Student: The target is the small subunit of assimilatory nitrite reductase [NAD(P)H] from Planctomycetota: MAEFVTVAKVGDIPPGQGQAFNVSGRMAAVFHNADGTYQAIDDFCPHMGASLAGGYVEDGVVMCPWHAWGFQLCDGAWIDNPKVKVDCFDVRVEGDQIQVRVNAKEE

The starting nanobody, numbered sequentially along its chain, is: QVQLVESGGGLVQAGGSLRLSCAASGSTSSIGTMGWYRQAPGKQRDFLAVIFGTGLTMYADSVKGRFTISRDNAKNTAYLQMNSLKVEDTAVYYCAAILADDLDLDYWGQGTQVTVSS

A model of the two together, with the target as the first chain:
């Protein structure tokens, strides 16, 4: 397993928004949910490569800002066809630090 | 294989309302997400609203509270109810659709003009 990397402090990502970070060579979109939890997914929209961190978020779904592809934050699934997924990453809060752990890119 | 046709545009005074329709035809069984965008002259196309196959909706901040997207799956039609219109809402309005089985193509209508006069 890769190690957790501190990407931000609590408060750096406003509730309802996301921000992209380079974590161990992968871009992770880290979202601060309205309920106070954090979730992280691969920042790269598989459609055309848009950054998902800048997308609108509602009810655990992030919308790609370019063409409105929606991805579930809990498992990375494309809402219109769940066979298409983006990777999910681990997120934790340690003290005031937001930490992310990514997996290696799959073959 | 899917065609989208917008209707309901026109001239309206500020503060008024319009309802746009987007009728889909062709191979419509795989339509998942439908959305509305607009483009004013000399500007980039702006996202307005989306409705997913699950019924979840999202709105751009600039129209939240004023615009409502809905769909009637039996008619393969999406709607955009636009209330409290402002001169800044003047644009060509486009409908878009995403097909679950066609990962490489976005489908767009020809657009309908909305003009808001003061």
């Amino acid at each position: 397993m890769a190690e957790f990397v501190t990407v931000a402090k609590v408060g750096d990502i406003p509730p309802g928004q996301g921000q992209a970070f380079n974590v161990s060579g992968r871009m992770a979109a880290v979202f601060h949910n309205a309920d106070g939890t954090y979730q992280a997914i691969d920042d790269f929209c598989p459609h055309m490569g848009a950054s998902l961190a800048g997308g609108y978020v509602e009810d655990g779904v992030v919308m790609c800002p370019w063409h409105a592809w929606g991805f579930q934050l809990c498992d990375g699934a494309w809402i219109d066809n769940p066979k298409v997924k983006v990777d999910c990453f681990d997120v934790r809060v340690e003290g005031d630090q937001i930490q992310v752990r990514v997996n290696a890119k799959e073959e | 294989q899917v065609q989208l046709v917008e209707s309901g545009g026109g001239l309206v005074q500020a503060g008024g309302s319009l309802r746009l329709s987007c009728a889909a035809s062709g191979s419509t069984s795989s339509i998942g997400t439908m959305g509305w965008y607009r483009q004013a002259p000399g500007k980039q196309r702006d996202f307005l609203a989306v409705i997913f196959g699950t019924g979840l909706t999202m709105y751009a901040d600039s129209v939240k509270g004023r615009f409502t997207i809905s769909r009637d799956n039996a008619k393969n039609t999406a709607y955009l109810q636009m209330n409290s219109l402002k001169v800044e809402d003047t644009a060509v309005y486009y409908c878009a659709a995403i097909l679950a089985d066609d990962l490489d193509l976005d489908y767009w209508g020809q657009g309908t003009q909305v003009t808001v006069s003061s």

Tutor: The structures and binding outcomes here are all predictions, with no measured affinity behind them.

Student: What do T33N and M58I do in the first trial?

Tutor: They are predicted to be neutral, so the start remains the parent. In the binder's CDR1, Asn33 keeps a backbone hydrogen bond to the target's Asp80 but trades the side-chain bond for one to the backbone of target Ala68. In CDR2, the shorter Ile58 still lies against the target's Tyr56, Glu58 and Met63 but no longer reaches Val61. Gains and losses may cancel.

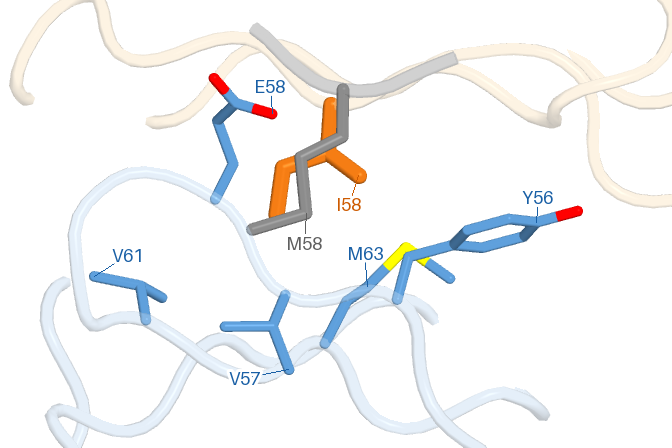
M58I beside Tyr56, Glu58, Val61 and Met63, with the old side chain gray, the new one orange and target residues blue. Only one of the repeated predictions is pictured each time, with dashes for its possible hydrogen bonds; the description keeps to bonds found in a majority of the models.

Student: And T33S with G53N and M58F?

Tutor: That combination is predicted to impair binding. Ser33 bonds to Asp80 as threonine does, and Phe58 adds target Val57 to methionine's contacts. Asn53 in CDR2 only grazes Asp80, like the glycine before it. The binder's Phe52 loses Val61 and Met63, but the contacts single out no culprit.

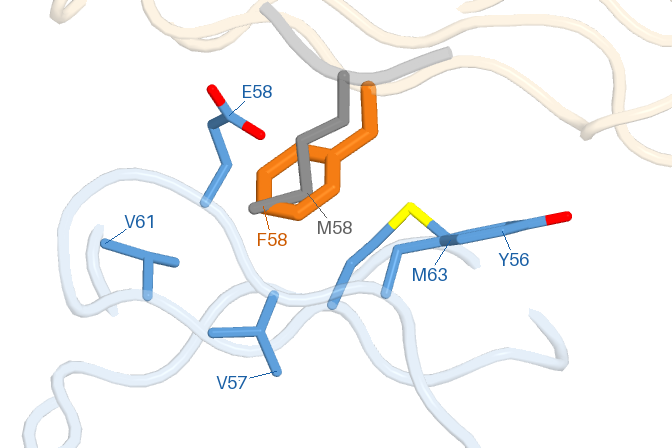
M58F among the target's Tyr56, Val57, Glu58, Val61 and Met63.

Student: What about A100Y and D106W in CDR3?

Tutor: They come out far behind, and no reliable complex is predicted. In the parent, Ala100 rests against Asp80 and Asp106 hydrogen-bonds to target His67. Large rings may not fit there, and tryptophan cannot accept a hydrogen bond as aspartate does.

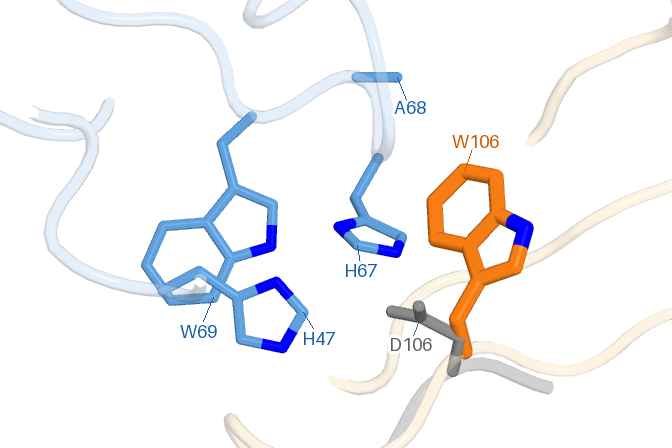
D106W near the target's His47, His67, Ala68 and Trp69.

Student: How do T54F, T57H and L103S fare?

Tutor: They are predicted to be deleterious. In CDR2, Phe54 keeps threonine's contact with target Ile79, and position 57 stays peripheral. In CDR3, Leu103 lies against the target's Trp69 and Trp78, whereas Ser103 only brushes Trp78, and the binder's Ile98 loses both rings too. Uncovering that hydrophobic patch may be the cost, though no mutation is isolated.

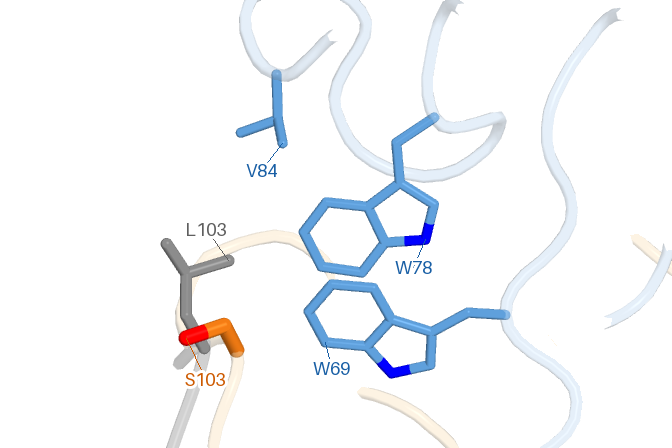
L103S beside the target's Trp69, Trp78 and Val84.

Student: Suppose CDR2 takes F52L, T54G and L56F.

Tutor: Predicted binding suffers greatly, with no dependable pose. The parent's Phe52 covers target Val61, Met63, Gly70 and Ile79, Thr54 meets Ile79, and Leu56 lies along target Glu58, Asp59 and Val61. Removing one ring and adding another nearby probably spoils the fit.

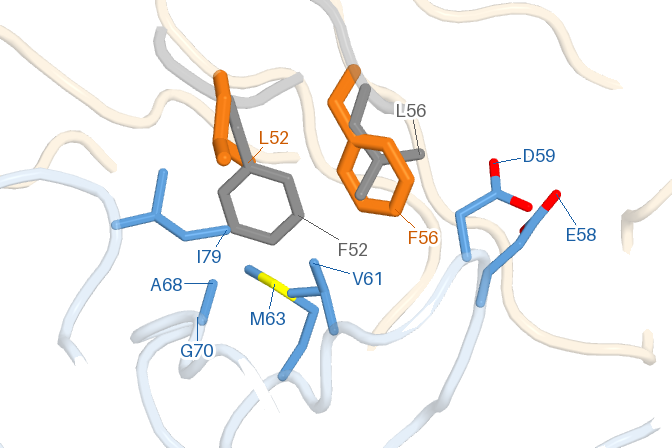
F52L and L56F by the target's Glu58, Asp59, Val61, Met63, Gly70 and Ile79.

Student: What happens with S30G and L103P?

Tutor: The prediction is essentially unchanged, and the parent stays. Position 30 in CDR1 has no lasting contact either way. Pro103 gives up both tryptophans and just skims target His47. Leucine's packing therefore seems dispensable here, which cautions against blaming Ser103 alone earlier.

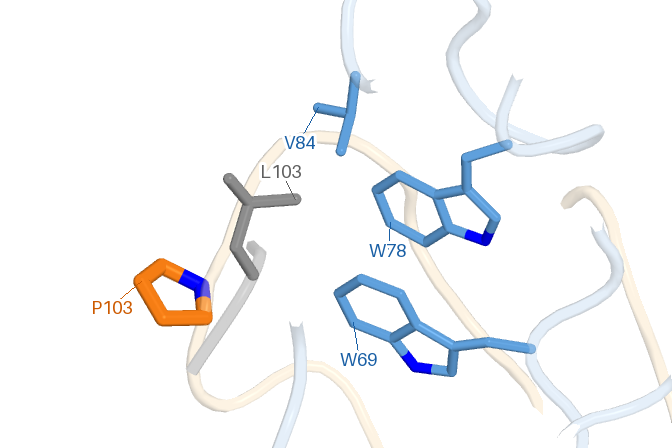
L103P near the target's Trp69, Trp78 and Val84.

Student: And V50M by itself?

Tutor: It comes out behind in the prediction. Val50 in CDR2 touches Met63; methionine keeps that and reaches Ala68, while Phe52 loses Met63. The longer chain may crowd this spot, so an extra contact need not be a gain.

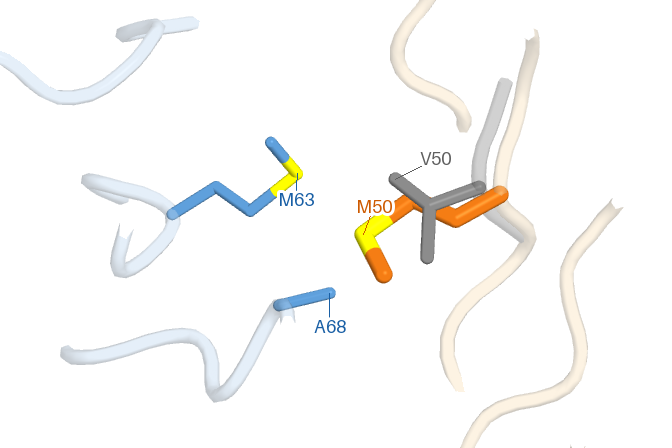
V50M beside the target's Met63 and Ala68.

Student: What do T33S and Y59F give?

Tutor: This pair is predicted to improve binding and becomes the parent. Ser33 keeps both the backbone and side-chain bonds to Asp80, and position 59 in CDR2 only grazes target Tyr56, with or without its hydroxyl. Elsewhere, Val50 shifts from Met63 to Ala68, Phe52 leaves Val61 and Met63, and the binder's framework Asp61 gains a backbone hydrogen bond with Tyr56. The binder may sit better, but neither mutation can take sole credit.

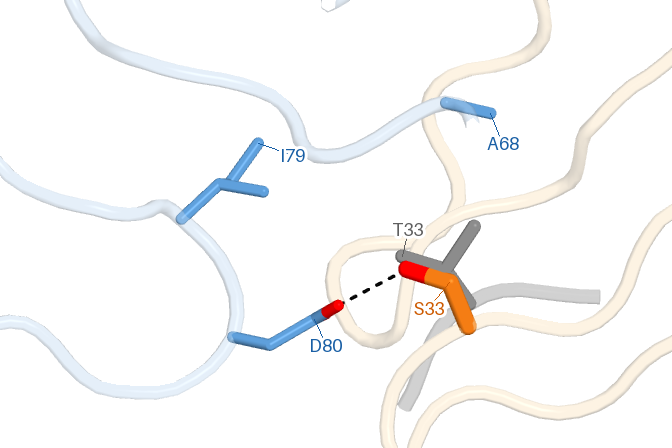
T33S near the target's Ala68, Ile79 and Asp80.

Student: On that parent, what does F52Y do?

Tutor: It is predicted to be beneficial and is carried forward. The ring still lies on Gly70 and Ile79, and its new hydroxyl hydrogen-bonds to the backbone of Ala68, in a target strand. Ser33 loses its backbone bond to Asp80. Since this is a lone mutation, the likely lesson is that the site rewards a ring with a polar tip.

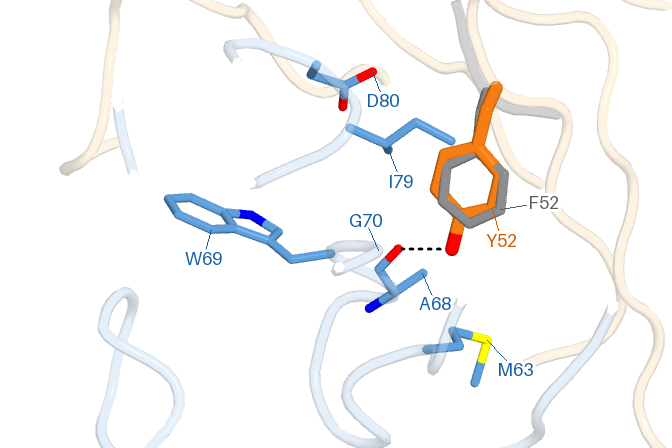
F52Y among the target's Ala68, Gly70 and Ile79.

Student: How about L99D?

Tutor: It makes no real difference to predicted binding and is not kept. Either residue at this CDR3 position hardly touches Trp78, which probably explains why a charge is tolerated. Ser33 regains its backbone bond and Leu103 reaches target Val84, while Asp106 stops packing against His67.

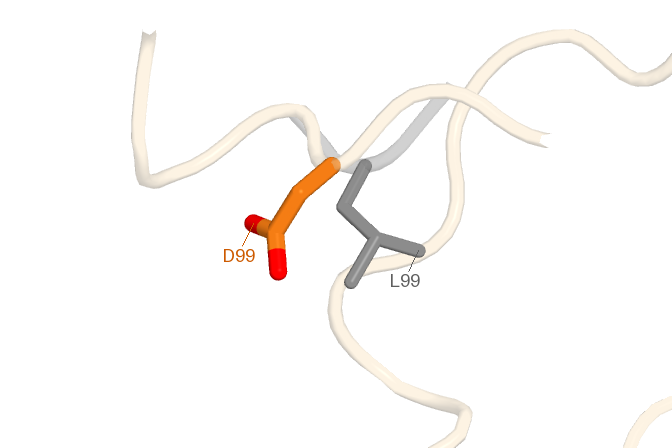
L99D, with no target residue close enough to be drawn.

Student: What comes of G32R, S33R and G53I?

Tutor: They are predicted to impair binding severely. In CDR1, Arg32 bonds to the backbone of Asp80, which glycine only skims. Arg33 replaces serine's hydrogen bond with a salt bridge to Asp80 and bonds to the His67 and Ala68 backbones. Ile53 stays marginal. Meanwhile, Ala100 loses Asp80 and its backbone bond to target Asn81, and Leu103 leaves Trp69. The added bulk may displace CDR3, outweighing the attractive charge pairing.

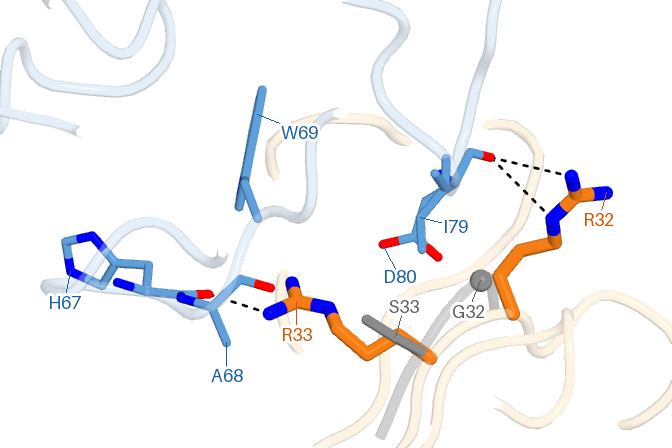
S33R and G32R near the target's His67, Ala68 and Asp80.

Student: And S33T, Y52F and L103P together?

Tutor: The prediction puts them behind the parent. Thr33 bonds to Asp80, and Phe52 recovers Val61 and Met63 but cannot bond to Ala68. Pro103 keeps Trp69 and loses Trp78. The missing hydroxyl is a plausible cause, given what F52Y does alone, though the other mutations may contribute.

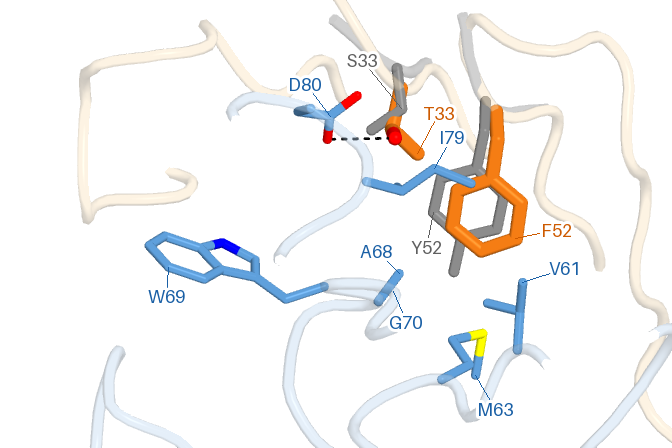
Y52F and S33T by the target's Val61, Met63, Ala68, Ile79 and Asp80.

Student: What about S33E, Y52D and L99D?

Tutor: They are predicted to be strongly deleterious, leaving no trustworthy pose. Glu33 would put a negative charge where serine bonds to Asp80, and Asp52 would remove the ring from Gly70 and Ile79. L99D is neutral alone, so suspicion falls on those two.

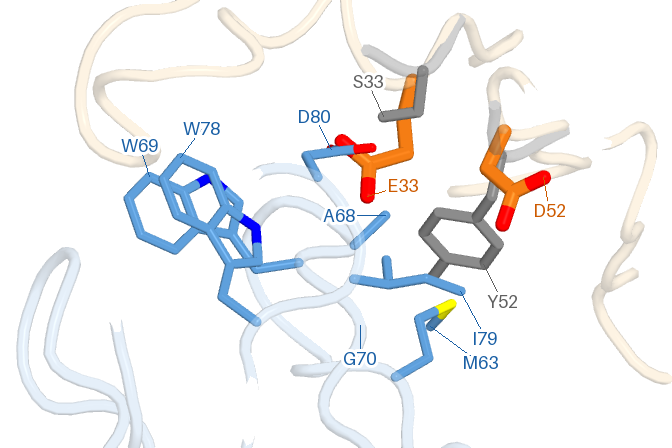
Y52D and S33E, laid onto the earlier design's pose, near the target's Ala68, Gly70, Ile79 and Asp80.

Student: How do Y52E and T57S turn out?

Tutor: They fall far behind in the prediction, again without a credible complex. Thr57 scarcely meets target Glu58, so Glu52 is the likelier cause. A carboxylate would poorly replace tyrosine's ring on a largely nonpolar surface.

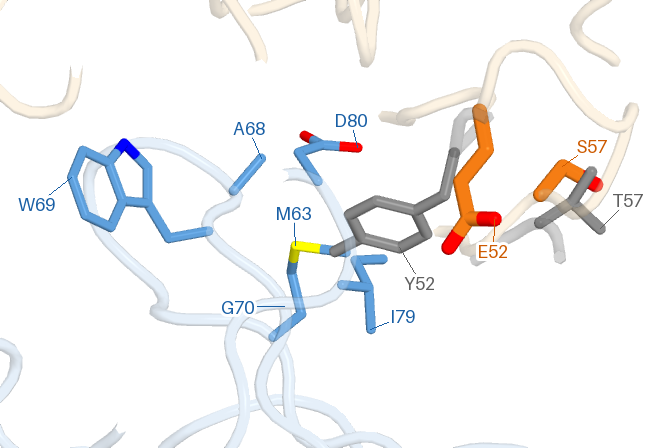
Y52E and T57S, with the target's Met63, Ala68, Gly70 and Ile79.

Student: What is the result of M58F, I98P and L99D?

Tutor: They come out ahead in the prediction and form the new parent. Phe58 keeps methionine's partners and adds Val57, plausibly because a broad ring covers more surface. Pro98 holds Trp69 and Trp78 as isoleucine does and may stiffen CDR3, while Asp99 stays peripheral. Thr54 loses Ile79. Credit is uncertain, since L99D is neutral alone and M58F also appears in an earlier losing combination.

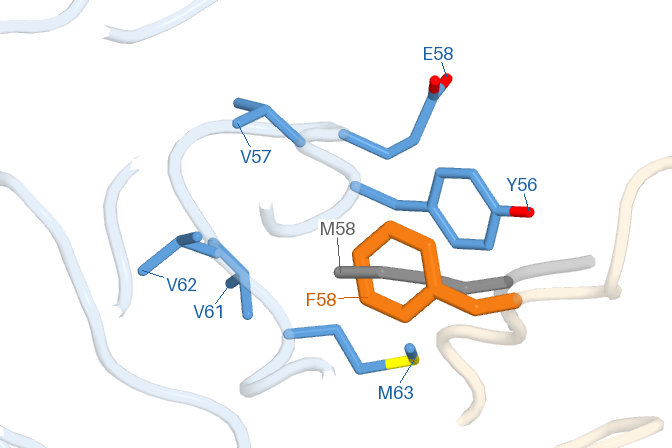
M58F against the target's Tyr56, Val57, Glu58, Val61 and Met63.

Student: And G32D, V50L and L56N?

Tutor: Binding is predicted to be greatly impaired, and no convincing pose emerges. Asp32 would bring a like charge near Asp80, Leu50 would add bulk where valine meets Ala68, and Asn56 would replace leucine's nonpolar contact with Val61. Any of these could be responsible.

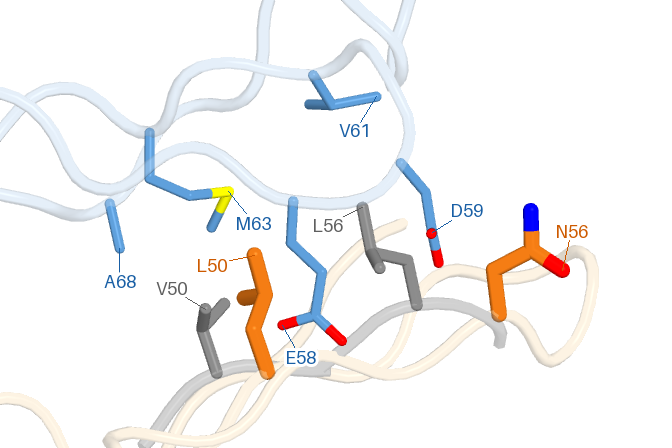
L56N and V50L near the target's Glu58, Asp59, Val61, Met63 and Ala68.

Student: Which design is best overall?

Tutor: The one carrying T33S, F52Y, M58F, Y59F, I98P and L99D, which is predicted to bind far better than the start, with a confidently modelled interface: QVQLVESGGGLVQAGGSLRLSCAASGSTSSIGSMGWYRQAPGKQRDFLAVIYGTGLTFFADSVKGRFTISRDNAKNTAYLQMNSLKVEDTAVYYCAAPDADDLDLDYWGQGTQVTVSS

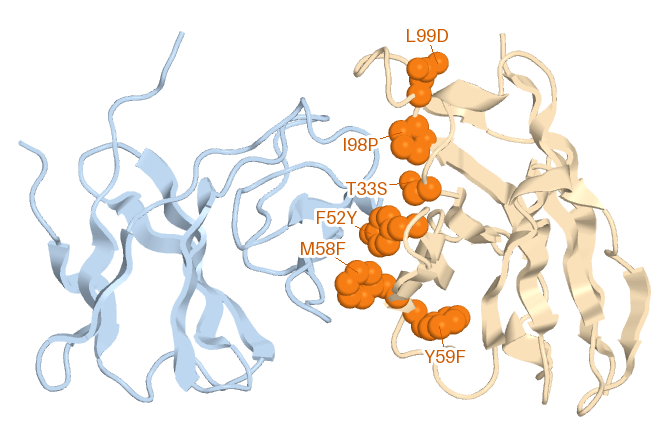
The final complex, with the target pale blue, the binder pale orange and side chains that differ from the start as orange spheres.

Student: So what does this target want from a binder?

Tutor: Most clearly, the predictions favor tyrosine at binder position 52, lying on Gly70 and Ile79 and bonding to the Ala68 backbone. They also favor a small hydroxyl side chain at 33 for Asp80, compact valine at 50, and nonpolar residues at 56 and 58 over the target's stretch from Tyr56 to Met63.

In CDR3, the best design covers Trp69 and Trp78 with Pro98 and Leu103, keeps Ala100 small beside Asp80, and bonds Asp106 to His47. Its framework contributes too, with Tyr37 bonding to the His67 backbone, Phe47 against Met63 and Ala68, and Asp61 at target Tyr56. Binder positions 30 and 99 appear tolerant.

The predictions argue against longer side chains at 50 and, from combined mutations only, against acids at 52, charges at 32 and 33, and large rings at 100 and 106.